The surface that this nanobody covered on its target, a ComEA family DNA-binding protein, was made mostly of loops. It ran from the end of a helix along a stretch of glycine, proline and threonines, and took in a neighbouring loop and the C-terminus. All structures and effects on binding described here were inferred by computation, not observed in experiments.

Target sequence: MNDNSSTLSASKRSRLWTIALLALTWMLLAQPVMAEEQLSIEPININEASVELLAELPGIGPGKAQAIVEDRQANGPFTTIEDLTRVKGIGDATVARLKDEISLR

Starting nanobody, numbered sequentially rather than by an antibody scheme: QVQLQESGGGLVQPGGSLRLSCAASGFTFSIKAQYWVRQAPGEGREWVSVIFVDSSATYYADSVKGRFTIARDNVKNTLYLLMDSLKSDDTAVYYCAAVVDDPSLPEYVTHWGQGTQVTVSS

A model of the two together, with the target as the first chain:
């Protein structure tokens, strides 16, 4: 149980894995500027998400995000996460990185 | 043994309605999603509609949206496609499919039925 991340020091949260957020104390200056809380709390639904939202996924830029949307319109929704490999430029390594970030419904 | 059996196709006039059924039997592992595709003579397959079994989320191709309804009876393990306002462009063989998670395999498996003919007279 690791609670050094949320209310605590210098950096008040835990999350991810092992990011050295120590520079975060100076970020006090910048932290209030964070635009939006965590959209990544919930997985992104790849059958419904916009190009803009898809482009925020790891390994997915605007070009691949557009290809995802075009593919699902032409060929139907993805019925498994592995179906993403039918999109040009998305291979098994990319799918493996996305598994915990996306949903199908 | 795994089997998908479509039925309910036939000849109908434009503006008419049909209800297709797809009975699933012999599945040992759970079905994750089911879908309908169609194939007109001389053309490639075109997806029609998808339903995800656990969420009941549904999706439709633009060409059928508002006219077709996909539904599933989880007790009977039967997939339906209710087709209203049929047009000559809807003439095709309609196939159902089921996506299954077999944990002994590295990827999901898709099973297909044999198809049922729908003909909308012009």
């Amino acid at each position: 149980m690791n609670d050094n991340s949320s209310t605590l020091s210098a950096s008040k949260r835990s999350r991810l894995w092992t990011i050295a957020l120590l520079a975060l104390t100076w970020m006090l200056l910048a932290q209030p500027v964070m635009a939006e809380e965590q959209l990544s709390i919930e997985p992104i639904n790849i059958n419904e998400a916009s190009v803009e939202l898809l482009a925020e996924l790891p390994g997915i830029g605007p070009g691949k995000a557009q290809a995802i949307v075009e593919d699902r319109q032409a060929n139907g929704p993805f019925t498994t996460i592995e179906d993403l490999t039918r999109v040009k430029g998305i291979g098994d390594a990319t799918v493996a990185r996305l598994k915990d970030e996306i949903s199908l419904r | 043994q795994v089997q998908l059996q479509e039925s309910g196709g036939g000849l109908v006039q434009p503006g008419g309605s049909l209800r297709l059924s797809c009975a699933a039997s012999g599945f040992t592992f759970s079905i994750k999603a089911q879908y309908w595709v169609r194939q007109a003579p001389g053309e490639g397959r075109e997806w029609v509609s998808v339903i995800f079994v656990d969420s009941s989320a549904t999706y439709y191709a633009d060409s059928v949206k508002g006219r077709f309804t996909i539904a599933r009876d989880n007790v009977k393990n039967t997939l339906y496609l209710l087709m209203d306002s049929l047009k000559s462009d809807d003439t095709a063989v309609y196939y159902c499919a089921a996506v299954v998670d077999d944990p002994s395999l590295p990827e999901y498996v898709t099973h297909w039925g044999q198809g049922t003919q729908v003909t909308v007279s012009s």

In the starting model, the binder's framework residue Trp47 lay against target Asn75, Gly76 and Pro77 and hydrogen-bonded to the backbone of Gln73. CDR1 met target Thr79, CDR3 met Thr80, and CDR2 spanned from Glu48 to the terminal Arg105. Each variant was built from the baseline, the best design up to that point, and compared with it.

The swap p.Tyr59Asn replaced a CDR2 tyrosine that rested on target Asn47, Glu48 and Pro77 and hydrogen-bonded to Glu48. The variant was far inferior by the score. It could not be placed reliably on the target, probably because asparagine is too short to supply either the ring's packing or its distant hydroxyl.

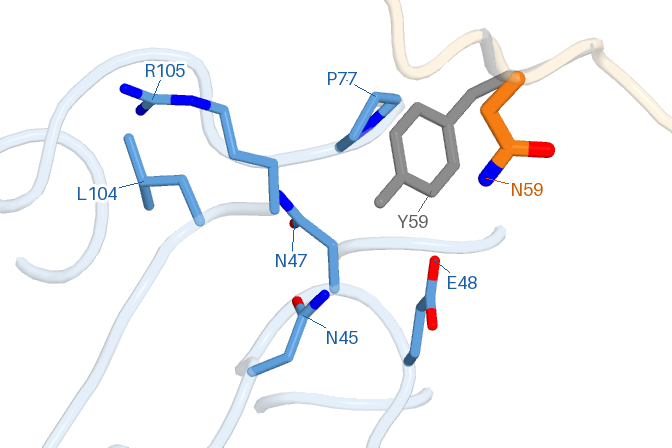
The swap p.Tyr59Asn is overlaid on the earlier pose, with the old side chain gray, the new one orange, and target residues including Asn47, Glu48 and Pro77 blue. Dashes in these pictures mark polar contacts in a single prediction; only those that persist from model to model count as bonds in the text.

In CDR3, p.Asp101Tyr changed a residue with no lasting target contact. This proved superior by the score and became the baseline. The tyrosine made no stable contact either, while target Arg105 lost its packing with binder Phe52 and its salt bridge with binder Asp54. The contacts did not explain the gain.

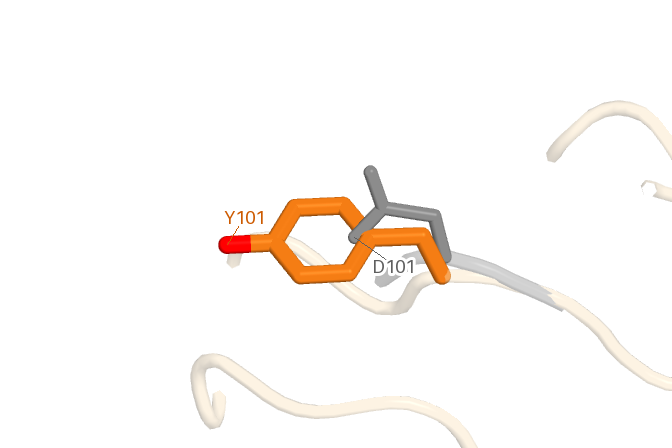
The swap p.Asp101Tyr is shown with no target residue near enough to draw.

Next, p.Ala57Val enlarged a CDR2 alanine that lay against target Arg105. The score was essentially unchanged, so alanine stayed. Valine only grazed target Glu48, and although binder Phe52 and Asp54 regained their Arg105 contacts, these brought no evident benefit.

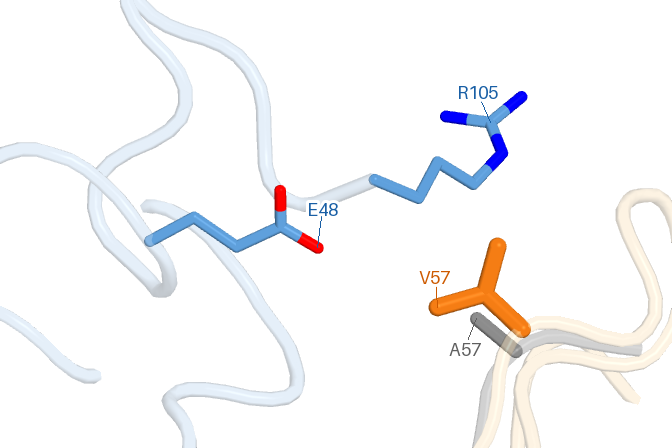
The swap p.Ala57Val appears with target Glu48 and Arg105.

One variant combined p.Ser55Glu, p.Tyr59His and p.Val99Asn. Binder Ser55 had touched target Arg105, Tyr59 had occupied its site at Glu48, and Val99 in CDR3 had brushed Thr79 and Thr80. By the score, the result was far inferior. No dependable pose emerged. Losing Tyr59 was a plausible cause, given the asparagine result, but the three effects could not be separated.

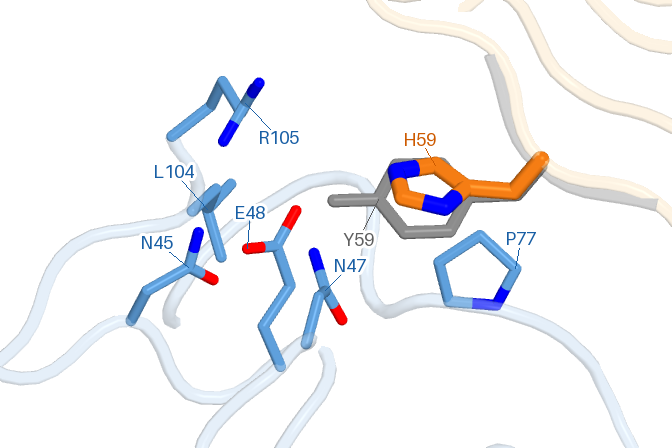
The swap p.Tyr59His is overlaid on the earlier pose near target Asn47, Glu48 and Pro77.

Another grouped p.Phe52Leu, p.Ser55Met and p.Val99Gly. In the baseline, CDR2 Phe52 sat against target Thr79 and Leu104, Ser55 met Arg105, and Val99 skimmed the two threonines. This variant was also far inferior by the score. Its position on the target was uncertain. Smaller side chains at 52 and 99 may have removed packing, though no single swap could be blamed from this result.

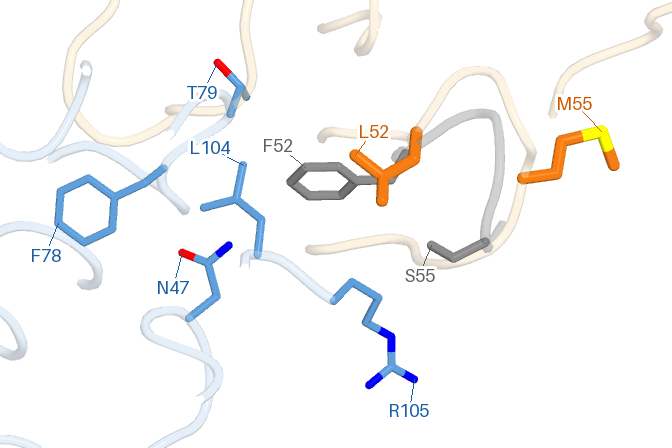
The swaps p.Phe52Leu and p.Ser55Met are overlaid on the earlier pose near target Thr79, Leu104 and Arg105.

The swaps p.Lys32Glu, p.Ser55Arg and p.Tyr108Arg altered charge in all three CDRs. Binder Lys32 had lightly touched target Thr79 and Leu104, Ser55 had met Arg105, and Tyr108 had leaned on Thr80. The variant came out about level and was not kept. Glu32 had no stable partner, Arg55 packed against target Arg105 and hydrogen-bonded to its backbone, and Arg108 still reached Thr80. Binder Tyr35 replaced Ala33 against target Thr79, and Phe52 and Asp54 recovered Arg105. Gains and losses may have cancelled.

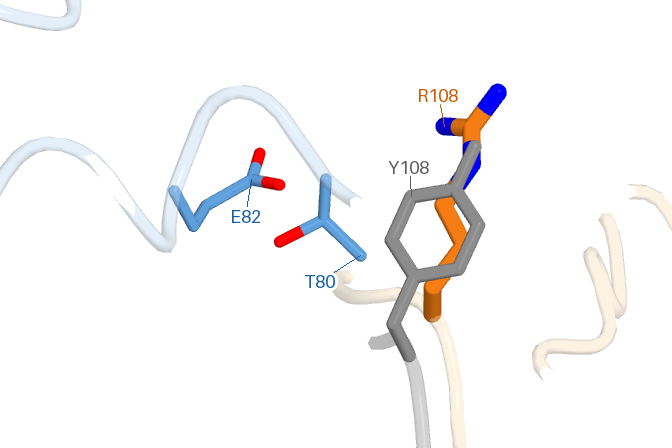
The swap p.Tyr108Arg appears with target Thr80 and Glu82.

On its own, p.Tyr108Ser removed the CDR3 ring that lay on target Thr80. It was inferior by the score. Serine still touched Thr80, and binder Tyr35 and Glu107 picked up contacts with target Thr79 and Glu82, respectively. The small side chain presumably buried less surface, a loss the added contacts did not offset.

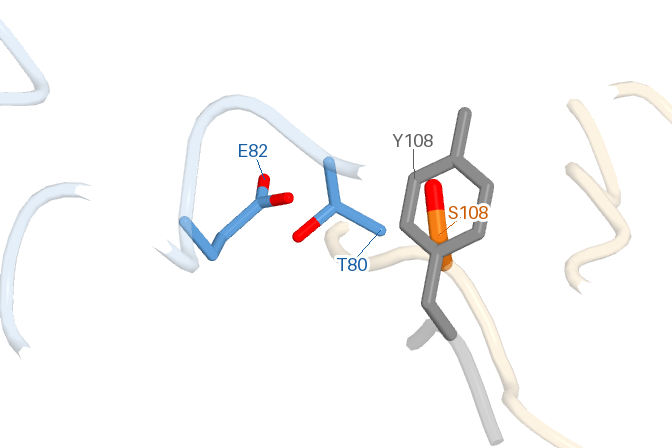
The swap p.Tyr108Ser is shown beside target Thr80 and Glu82.

In CDR1, p.Ala33Tyr put a ring where a methyl group had met target Thr79. The score marked it as far inferior. The complex could no longer be modelled with confidence, suggesting that this spot had too little room for tyrosine.

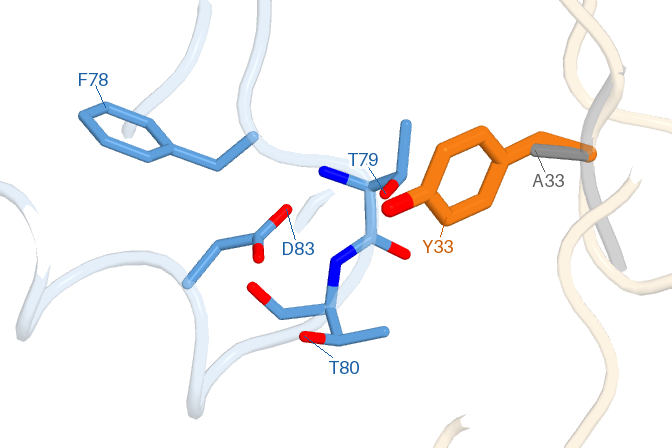
The swap p.Ala33Tyr is overlaid on the earlier pose near target Phe78, Thr79, Thr80 and Asp83.

With p.Tyr59Leu, an aliphatic side chain replaced the tyrosine on target Asn47, Glu48 and Pro77. The variant was far inferior to the baseline by the score, and it had no reliable pose. Hydrophobicity alone apparently could not stand in for a flat ring tipped with a hydrogen-bond donor.

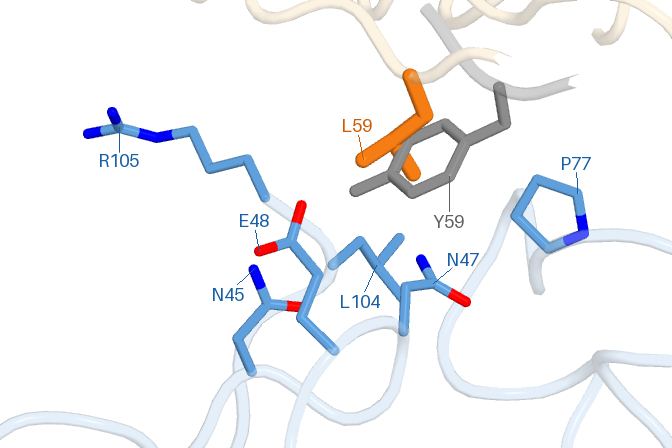
The swap p.Tyr59Leu appears with target residues including Asn47, Glu48 and Pro77.

Then came p.Phe29Ser, p.Ala57Val and p.Pro106Gly together. Binder Ala57 had touched target Arg105, whereas Phe29 in CDR1 and Pro106 in CDR3 had no persistent contacts. Superior by the score, this variant became the baseline with all three swaps. Val57 lay against Arg105, and Ser29 and Gly106 remained without stable partners. Because valine alone had made little difference, altered loop shape or flexibility may have contributed, but the contacts did not settle the cause.

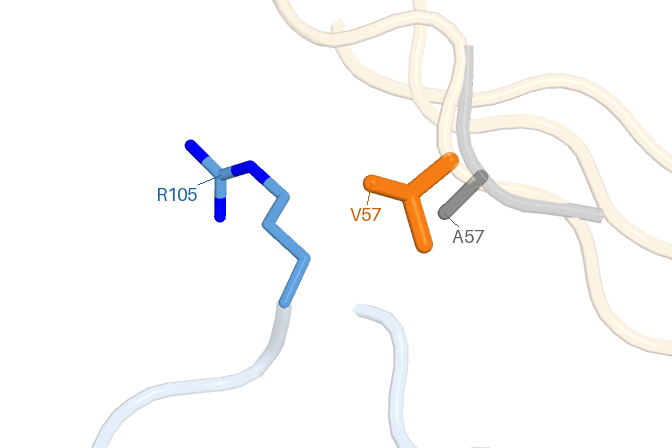
The swap p.Ala57Val is shown beside target Arg105.

The swap p.Ser56Gly removed a CDR2 side chain that had no regular contact with the target. By the score, it was inferior. Glycine made none either, so the contacts offered no explanation. Its greater backbone freedom may have loosened the loop facing target Arg105.

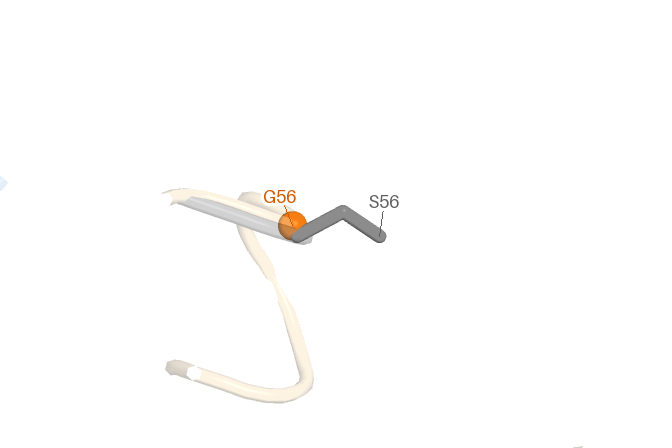
The swap p.Ser56Gly appears with no target residue close enough to draw.

Back in CDR3, p.Tyr108Trp enlarged the ring resting on target Thr80. The score hardly moved, and tyrosine was retained. Tryptophan made the same contact, suggesting that tyrosine already supplied enough bulk.

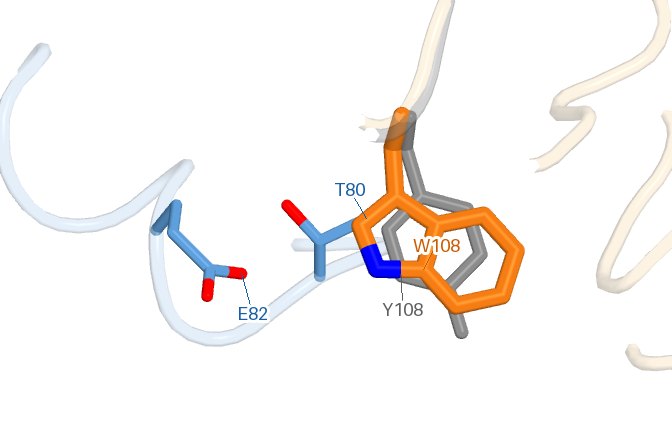
The swap p.Tyr108Trp is shown with target Thr80 and Glu82.

The swap p.Lys32Asp reversed the charge of a CDR1 lysine that, in this baseline, sat near the positive target Arg105. It was superior by the score and was carried forward. Aspartate formed no lasting contact, so relief of repulsion was the likely reason. The similar p.Lys32Glu had shown no net gain, but it came with two new arginines and in an earlier baseline.

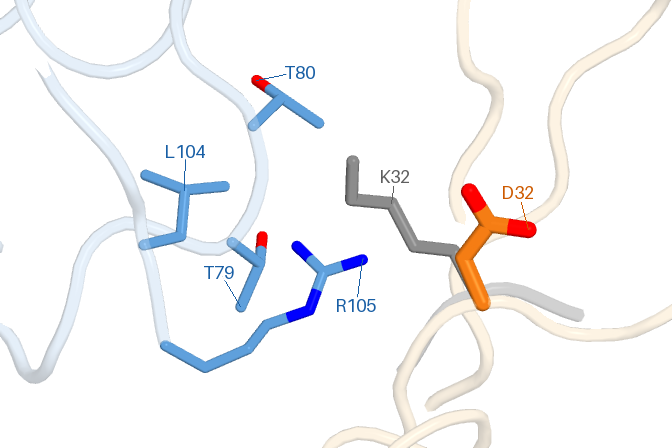
The swap p.Lys32Asp appears with target Thr79, Thr80, Leu104 and Arg105.

A further variant joined p.Phe52Leu, p.Ser55Thr and p.Tyr108Trp. Binder Phe52 had covered target Thr79, Leu104 and Arg105, Ser55 had grazed Arg105, and Tyr108 had met Thr80. The combination was far inferior by the score. Leu52 kept only Leu104, Thr55 still grazed Arg105, and binder Trp47 lost its hydrogen bond to target Gln73. Trp108 held Thr80 and added packing and a hydrogen bond with target Glu82, evidently too little to compensate.

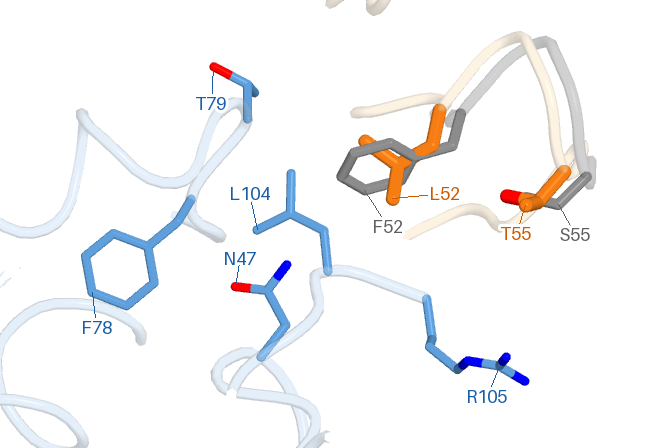
The swaps p.Phe52Leu and p.Ser55Thr are shown with target residues including Thr79, Leu104 and Arg105.

Within CDR2, p.Val50Phe, p.Asp54Gln and p.Val57Tyr were made together. Binder Val50 had rested on target Pro77, while Asp54 formed a salt bridge with Arg105 and Val57 lay against it. The score placed this variant as far inferior. No trustworthy pose was found. Crowding by two new rings, loss of the charge pair, or both could have been responsible.

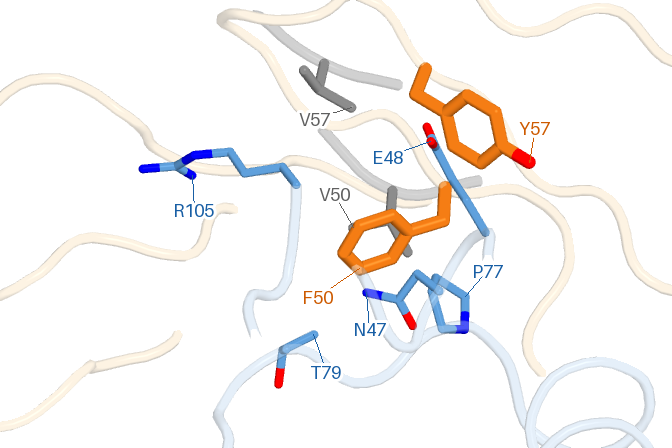
The swaps p.Val50Phe and p.Val57Tyr are overlaid on the earlier pose near target Glu48, Pro77 and Arg105.

Made alone, p.Phe52Leu replaced the ring spanning target Thr79, Leu104 and Arg105. It was far inferior by the score. Leucine kept Thr79 and Leu104 but not Arg105, which also lost binder Asp54 and Val57 while gaining Ser55. This swap could therefore have accounted for much of the damage in both combinations containing it. Since p.Asp101Tyr had shed Arg105 contacts without a penalty, the ring's broad, flat shape probably mattered beyond that one contact.

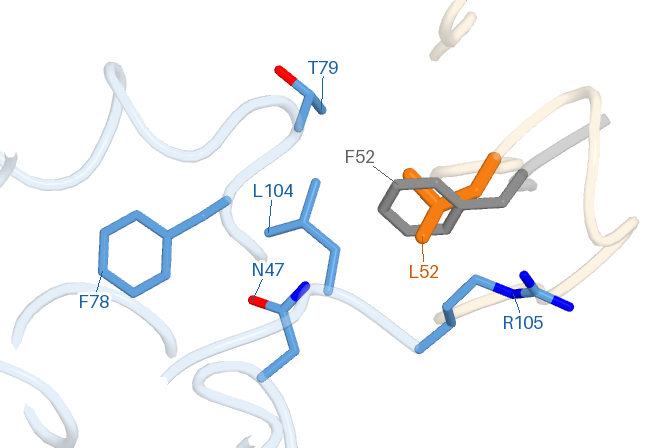
The swap p.Phe52Leu appears with target residues including Thr79, Leu104 and Arg105.

The best design overall carried p.Phe29Ser, p.Lys32Asp, p.Ala57Val, p.Asp101Tyr and p.Pro106Gly. It was far superior to the start by the score, and its interface was predicted with confidence.

Final sequence: QVQLQESGGGLVQPGGSLRLSCAASGFTSSIDAQYWVRQAPGEGREWVSVIFVDSSVTYYADSVKGRFTIARDNVKNTLYLLMDSLKSDDTAVYYCAAVVYDPSLGEYVTHWGQGTQVTVSS

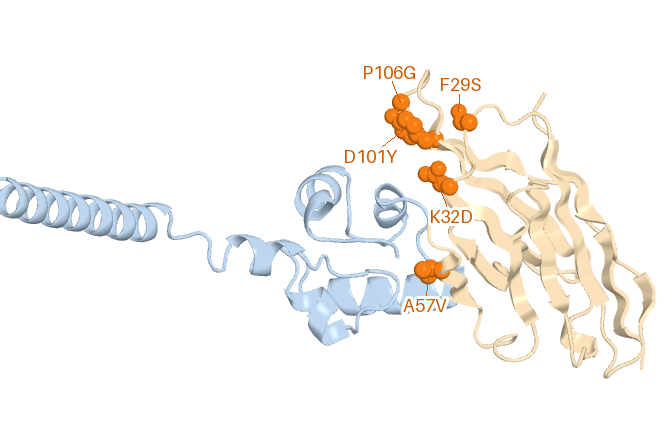
The whole final complex is shown with the target pale blue, the binder pale orange, and side chains that differ from the start as orange spheres.

Taken together, the predictions favored a binder built around two CDR2 aromatics: Tyr59, lying on target Asn47, Glu48 and Pro77 with a hydrogen bond to Glu48, and Phe52, covering Thr79, Leu104 and Arg105. They also favored a small residue at binder position 33 against target Thr79 and a large one at 108 against Thr80. The best design kept binder Trp47 and Val50 on target Pro77, Tyr35 on Thr79, and an acidic Asp54 paired with Arg105, although none of these was tested alone. Alanine and valine both served at binder position 57.

The changes to avoid, by these predictions, were replacing either CDR2 aromatic, putting a bulky ring at 33, shrinking 108 and placing glycine at 56. A positive charge at binder position 32, near target Arg105, also appeared unfavorable. The gains in predicted binding came from variants that left the central contacts' aromatics in place and mostly changed loop residues around them.